The surface covered by the binder is a mostly greasy face of the target, built from helices and a strand and edged by a loop rich in positive charge. The target is an acetyltransferase (GNAT) domain-containing protein from bacteria; enzymes of this family move an acetyl group from acetyl-CoA onto another molecule. The binder is a 64-residue minibinder that lays two helices across this face. Every structure and every binding outcome described here was computed by a model; nothing was measured, and whether any of these designs really binds is unknown.

Target sequence: MIDIRHELSEYLYNFGGNIGYSIRPSERRKGYAKEMLRLALPYCRDDLGLSKVMISCITGNEGSRKTIIANGGIYENTLHEPDEGIDLERYWISLC

Starting binder sequence: MDEEELEEILEFQKNLMKNIAKSYEAQVEKKKSKKEKKKKMKKFFKKLVKIFEKVFKIVLKKLN

Predicted structure:
């Protein structure tokens, strides 16, 4: 089993802590997730070699869902995640 | 940005990175041995982290 979830959690714990101390209030937070996704997609294509990526959001998270759709997400299906007891809406974004 | 908003943004980033990694892992898992898959995923994760460090810094500058 590849333990990517553990390494990602360690990264975000360390990275988030440093960013939290450096970030100050901003009034334009609603665009942050949309811009982050938009900026990441060319890297996924060009540096990571992906032709498409699956992006999911928890059902009911309108902010995430809108961000995914704004970046070209096409709905595929919704899955129940038994470990977390939540429903995940799955979208595909084509990079080519 | 207050602490709650930062937590929401970092949670979105976490889920995005997880989704990208799972997309890549599915491709690698079908074609490689277990040892080769682990090595490729570790290399991929290092690239992924560097990408999101860059992206996050760019977005922070735009929010100024």
């Amino acid at each position: 089993m590849i333990d990517i979830r553990h390494e990602l959690s360690e990264y975000l714990y360390n990275f988030g802590g440093n960013i939290g101390y450096s970030i100050r209030p901003s009034e334009r937070r609603k665009g942050y997730a949309k811009e982050m996704l938009r900026l990441a997609l060319p890297y996924c294509r060009d540096d990571l070699g992906l032709s498409k990526v699956m992006i999911s959001c928890i059902t009911g998270n309108e902010g995430s869902r809108k961000t995914i759709i704004a970046n070209g997400g096409i709905y595929e299906n919704t899955l129940h995640e038994p470990d977390e007891g939540i429903d995940l809406e799955r979208y595909w974004i084509s990079l080519c | 940005m207050d602490e709650e908003e930062l937590e929401e943004i970092l949670e979105f980033q976490k889920n995005l990175m997880k989704n990208i990694a799972k997309s890549y892992e599915a491709q690698v898992e079908k074609k490689k041995s277990k040892k080769e898959k682990k090595k490729k995923m570790k290399k991929f994760f290092k690239k992924l982290v560097k990408i999101f460090e860059k992206v996050f810094k760019i977005v922070l500058k735009k929010l100024n």

On the target, the first helix offered I4, L8, Y11 and F15, and a second offered Y32, A33, M36, L39, A40 and Y43, followed by L48 and L50. The strand from K52 to S56 exposed both side chains and backbone. The loop from I23 to G31 carried R24, R28, R29 and K30. The binder's helix 1 ran past Y32, M36, L8 and the strand, with S23 bonded to the backbone of the target's M54. Its helix 2 set F44 on L48, F52 on M36 and A40, and F56 among F15, I19, I23, Y32 and M36. This was the first working design.

Round 1 combined two substitutions, K18Q in helix 1 and F56I in helix 2. The pair is predicted to be tolerated, with no real change, and the working design stayed as it was. Binder K18 had only grazed the target's R5 and L8, while Q18 rested on L8. At the other site, F56 had touched five target residues, and I56 kept only a slight contact with M36. Nearby binder residues also let go, E53 of F15 and L60 of I23. The contacts don't explain why so much lost surface cost so little, and the two substitutions can't be judged apart.

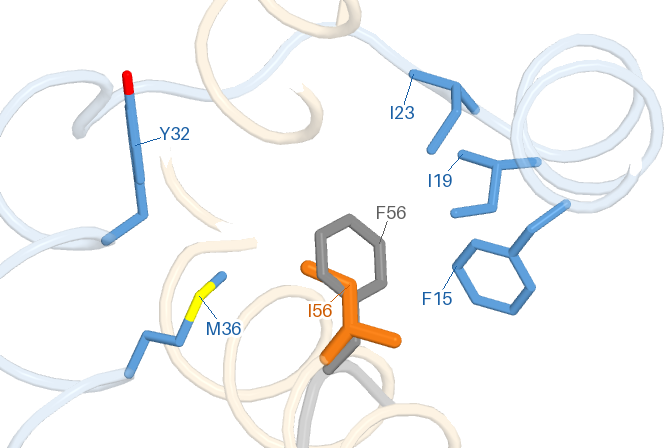
F56I on the binder, old side chain in gray and new one in orange, with the target's F15, I19, I23, Y32 and M36 in blue. Each close-up shows one of several predicted models, with close polar atoms joined by dashes; the description keeps to bonds found in a majority of the models.

Round 2 tested E5D, near the start of helix 1. By the score it was level with the working design, and it was not carried forward. Binder E5 had made only light contact with the target's S26 and R29; D5 formed a salt bridge with R29. The shorter acid kept the negative charge, which probably suits this positive loop. Elsewhere, binder K38 gained a contact with I2 and F56 lost I23. A new salt bridge, then, did not by itself lift the prediction.

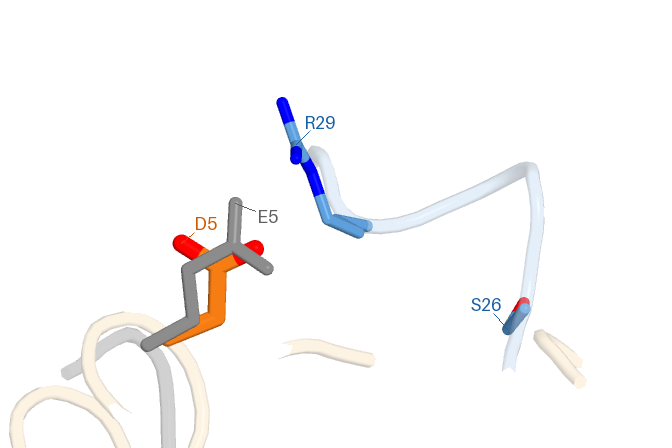
E5D on the binder, with the target's S26 and R29.

In round 3 the substitution was Y24H, at the far end of helix 1. It is predicted to impair binding, and Y24 was retained. Both side chains lay against the target's L50, so the contact list at this position did not change, though L60 of the binder lost I23. A likely reason is that histidine is smaller and more polar than tyrosine, and so a poorer partner for leucine.

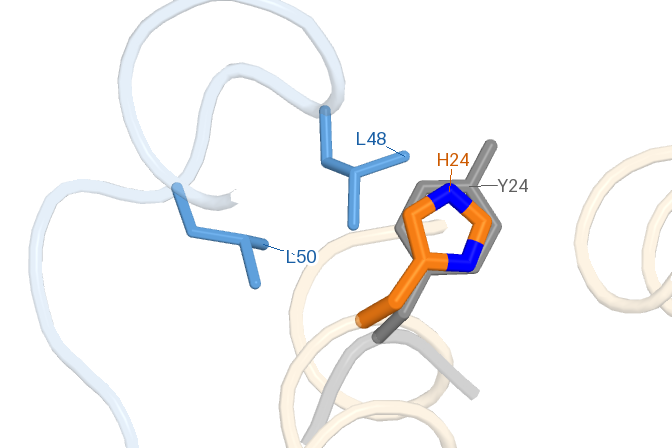
Y24H on the binder, with the target's L48 and L50.

Round 4 reversed a charge in helix 2 with E53K. The change is predicted to be tolerated, neither better nor worse, and E53 remained in the working design. Binder E53 had lain against the target's Y11 and F15; K53 kept Y11 and gave up F15. Both side chains have a carbon chain that can rest on an aromatic ring, which may be why the charge mattered little here. Small shifts elsewhere went both ways: binder L10 gained I19 and N19 gained M54, while M1 and F56 each lost I23 and V59 lost M36.

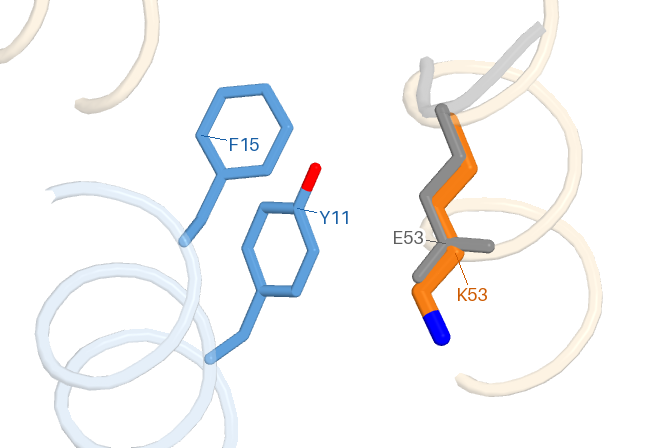
E53K on the binder, with the target's Y11 and F15.

Round 5 placed an acid in helix 2 with F44D. It is predicted to be badly damaging, far below the working design, and F44 was restored. The binder's F44 had covered the target's L48. With D44 the model could not settle on a reliable placement, so no new contacts can be read. The probable cause is the swap of a large aromatic side chain for a small charged one beside a leucine.

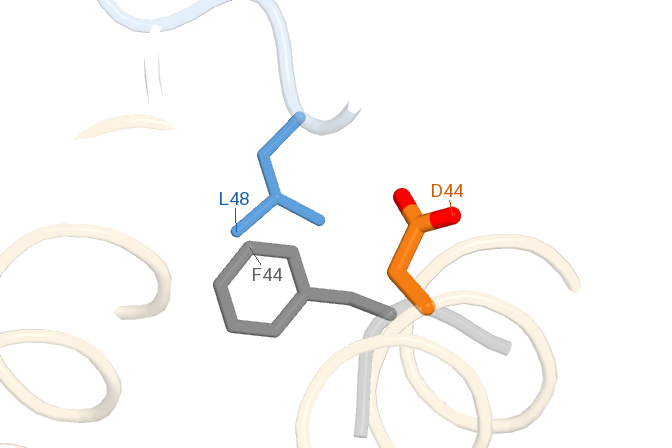
F44D on the binder, the variant laid onto the earlier design's pose, with the target's L48.

Round 6 paired D2S with E5D, both at the start of the binder. Together they ranked about even with the working design, which was left unchanged. Binder D2 had no steady partner, and S2 only brushed the target's S22, I23 and R24. D5 again formed its salt bridge with R29, as it had alone in round 2. Contacts from binder F56 and L60 to I23 were lost. Since D2 was doing little in this pose, its replacement had little to lose.

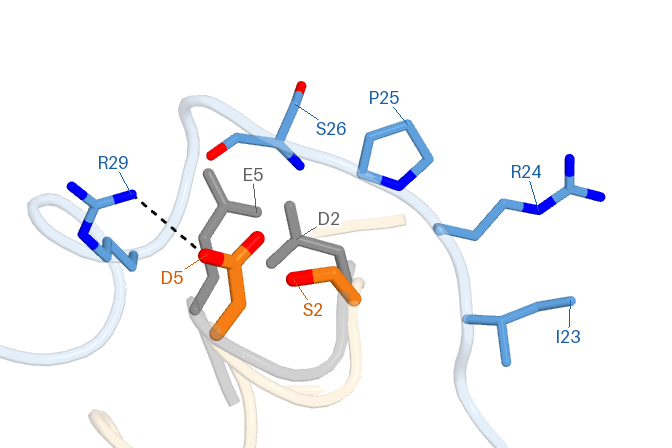
D2S and E5D on the binder, with the target's I23, R24, P25, S26 and R29.

Round 7 trimmed the end of helix 2 with L63V. No meaningful change is predicted, and L63 was kept. Binder L63 had touched the target's R28 and Y32, whereas V63 rested on R29. Binder S23, far away on helix 1, gained a contact with V53. Valine is shorter but still nonpolar, which may be enough at this edge of the interface.

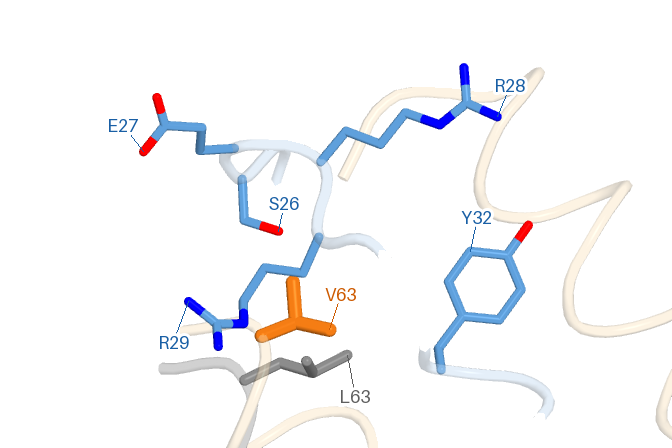
L63V on the binder, with the target's S26, E27, R28, R29 and Y32.

Round 8 joined L10S and I20M, both in helix 1. The combination was inferior by the score and was dropped. Binder L10 had made slight contact with the target's L12 and G16, and S10 touched only G16. M20 kept C44 and added V53. Three other helix 1 residues gained contacts too: Q13 with F15, M17 with L12 and N19 with M54. On helix 2, E53 lost F15, while F56 and L60 lost I23. The contacts give no clear reason for the decline, and neither substitution can be blamed alone.

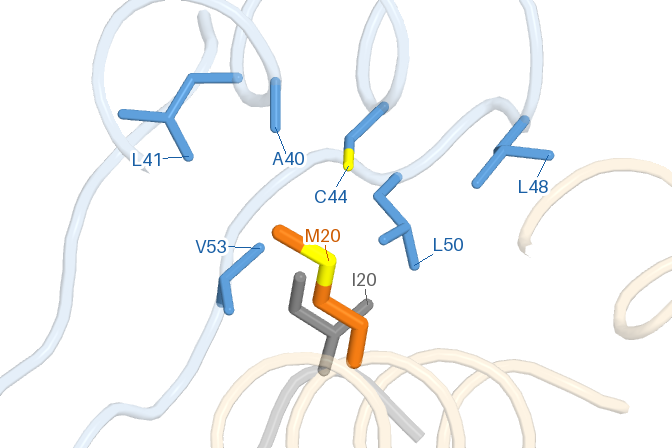
I20M on the binder, with the target's A40, L41, C44, L48, L50 and V53.

Round 9 made two conservative substitutions in helix 1, E8D and S23T. The pair is predicted to improve binding, and both were carried into the working design. Position 8 had no steady target contact before or after. T23 kept the side-chain hydrogen bond to the backbone of the target's M54, and binder N19 gained a contact with M54, while F56 lost I23. Threonine keeps serine's hydroxyl and adds a methyl group, which may suit this spot, but the gain belongs to the pair.

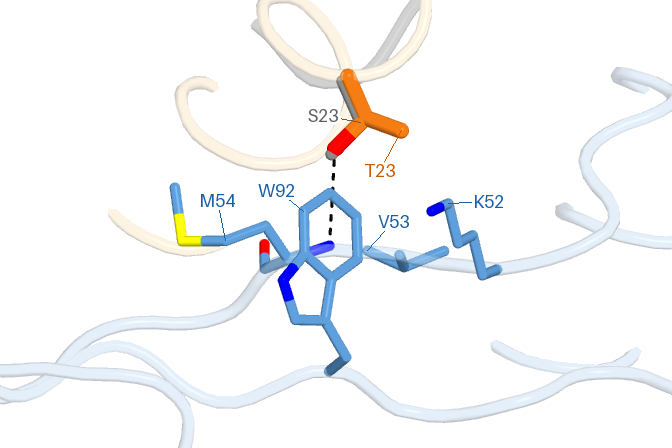
S23T on the binder, with the target's K52, V53, M54 and W92.

Round 10 changed the first residue with M1Y. This is predicted to be damaging, and M1 stayed. In the working design M1 had lightly touched the target's I23, R24, P25 and S26. Y1 instead packed against Y21 and I23, and binder K54 picked up Y43. By contact count alone the tyrosine looks no poorer, so the contacts leave the lower ranking unexplained.

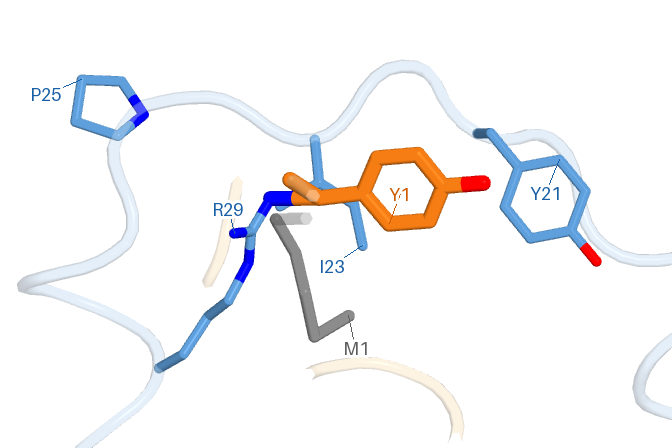
M1Y on the binder, with the target's Y21, I23, P25 and R29.

Round 11 put two large nonpolar side chains into helix 1, E5M and K14W. Together they are predicted to impair binding, and neither was kept. Binder E5 had been lightly touching the target's R28, R29 and Y32; M5 moved onto P25. K14 had rested on L8 and L12, and W14 covered I4, R5 and L8. Binder A21 lost I4 and F56 lost M36. Losing a negative charge beside two arginines may have contributed, though the tryptophan's share can't be separated.

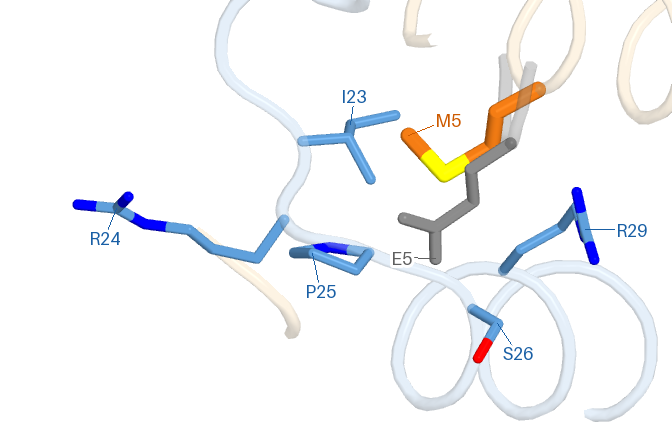
E5M on the binder, the old binder laid onto the new pose, with the target's I23, R24, P25, S26 and R29.

Round 12 exchanged one greasy side chain for its isomer, I9L, in helix 1. It was superior by the score and became part of the working design. Binder I9 had packed only on the target's Y32; L9 reached Y32, A33 and M36. The same amount of nonpolar side chain, differently branched, appears to cover this patch more fully.

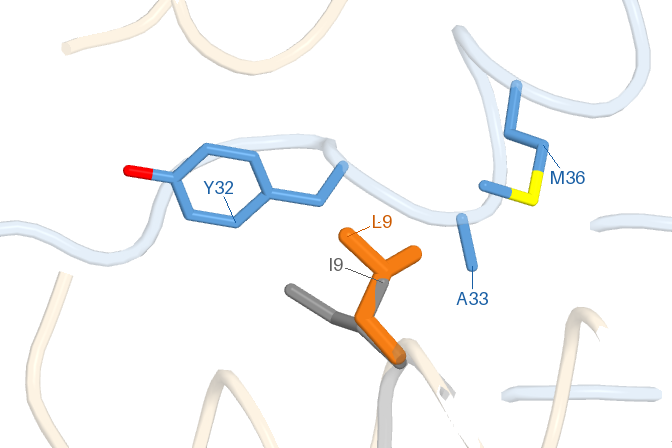
I9L on the binder, with the target's Y32, A33 and M36.

Round 13 altered two lysines in helix 1, K18E and K22Q. The pair is predicted to be advantageous, and both substitutions were carried forward. Binder K18 had barely met the target's L8, and E18 packed on it. Q22 made a faint contact with M54 where K22 had none. Binder L10 gained F15 and I19, and F12 gained L37. Removing positive charge near the target's R5 may have helped, but the contacts don't divide the credit.

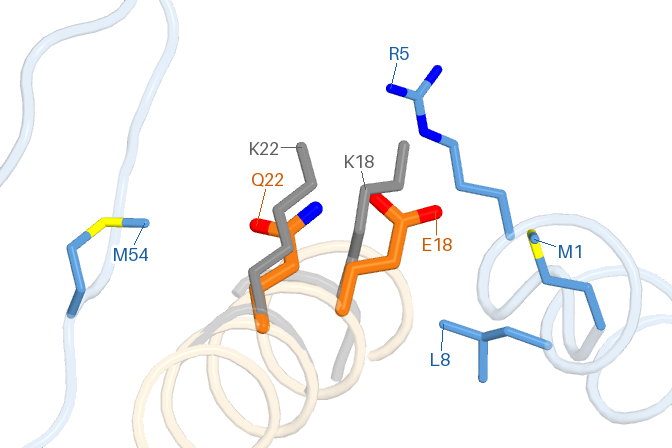
K18E and K22Q on the binder, with the target's M1, R5, L8 and M54.

Round 14 tried K34H, at the start of helix 2. The result was a tie by the score, and K34 remained. The lysine had no steady target contact, and H34 only grazed the target's M1. Binder K14 gained a hydrogen bond to S9, while L10 lost I19. A position so lightly engaged probably has little influence on the interface.

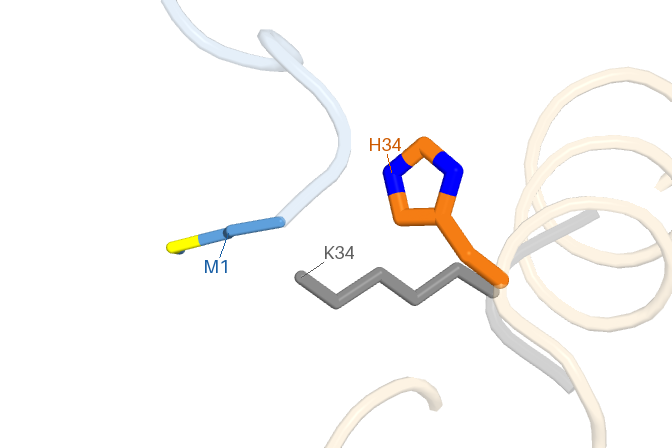
K34H on the binder, with the target's M1.

Round 15 combined L9K in helix 1 with I51V in helix 2. The pair is predicted to be severely damaging, and the working design was left alone. V51 kept both of the earlier contacts, with the target's Y43 and L48. K9 held on to Y32 but lost A33 and M36. The binder's M1 also lost its backbone hydrogen bonds to R24 and S26 and its packing on Y32. A charged lysine in a nonpolar patch is the likelier problem, though the valine was never tested alone.

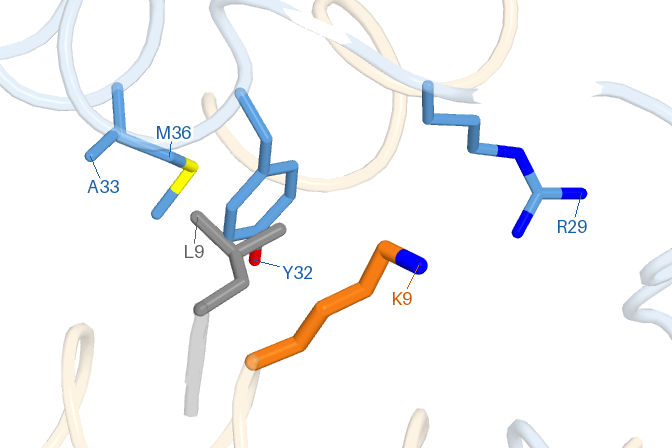
L9K on the binder, with the target's R29, Y32, A33 and M36.

Round 16 placed a tryptophan in the middle of helix 1 with Q13W. It fell far below the working design by the score and was rejected. Binder Q13 and W13 both packed on the target's M36. Around them, F45 gained I4, K54 gained Y43 and V55 gained A40, but M1 lost its backbone hydrogen bond to S26, and D2 and E4 lost their salt bridges with R28. The much larger side chain may have been hard to accommodate without disturbing the charged end of the interface.

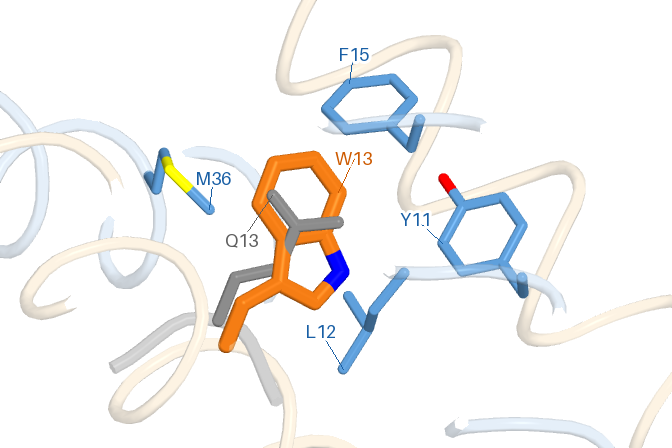
Q13W on the binder, with the target's Y11, L12, F15 and M36.

The best design was therefore the one reached in round 13, carrying E8D, S23T, I9L, K18E and K22Q. It is predicted to be far superior to the starting design, with a confidently modelled interface.

Final binder sequence: MDEEELEDLLEFQKNLMENIAQTYEAQVEKKKSKKEKKKKMKKFFKKLVKIFEKVFKIVLKKLN

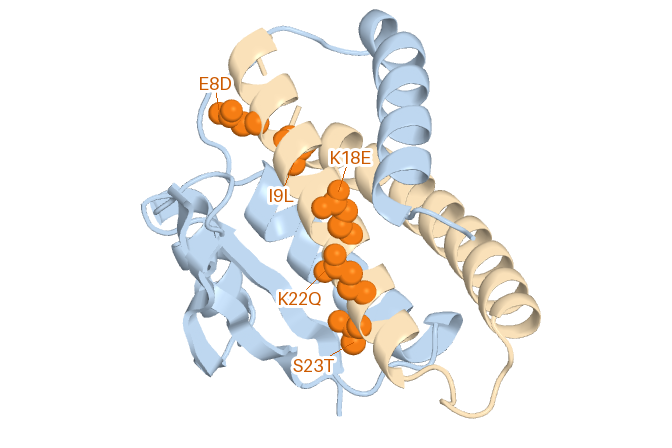
The whole complex, target in pale blue and binder in pale orange, with the side chains that differ from the start shown as orange spheres.

What this target wants, as far as the predictions go, is a nonpolar core with a negatively charged edge. Along the helix holding Y32, A33 and M36, they favor leucine at binder position 9; lysine there, tested alongside I51V, went with a severe loss. Binder F52, V55 and V59 also cover this helix, but were never varied. At L48 they favor an aromatic side chain at position 44 and speak strongly against aspartate. At L50 they prefer tyrosine to histidine at position 24.

The strand calls for side chains that can hydrogen-bond to its backbone. In the best design, T23 bonds to M54, while N15 and N19 bond to S56. Threonine at 23 arrived with E8D, so its own share is uncertain. Near L8 and R5, glutamate at 18 is favored, though it was tested only with K22Q.

At the arginine-rich loop, D2 and E4 form salt bridges with R28 in the best design, and E5 bonds to the backbone of R29. Acids look sensible here: aspartate at 5 was tolerated, while methionine there, paired with K14W, accompanied a decline. D2S was also tolerated, but in an earlier pose where D2 had no steady partner. Methionine is preferred to tyrosine at position 1.

Positions 53, 63 and 34 accepted the single changes tried and seem forgiving. Size is no safe substitute for fit: tryptophan at 13 kept its contact with M36 and still ranked far lower. The predictions favor filling the greasy patches with well-shaped nonpolar side chains, keeping acids by the arginines, and avoiding charge in the core or bulk where a modest side chain already fits.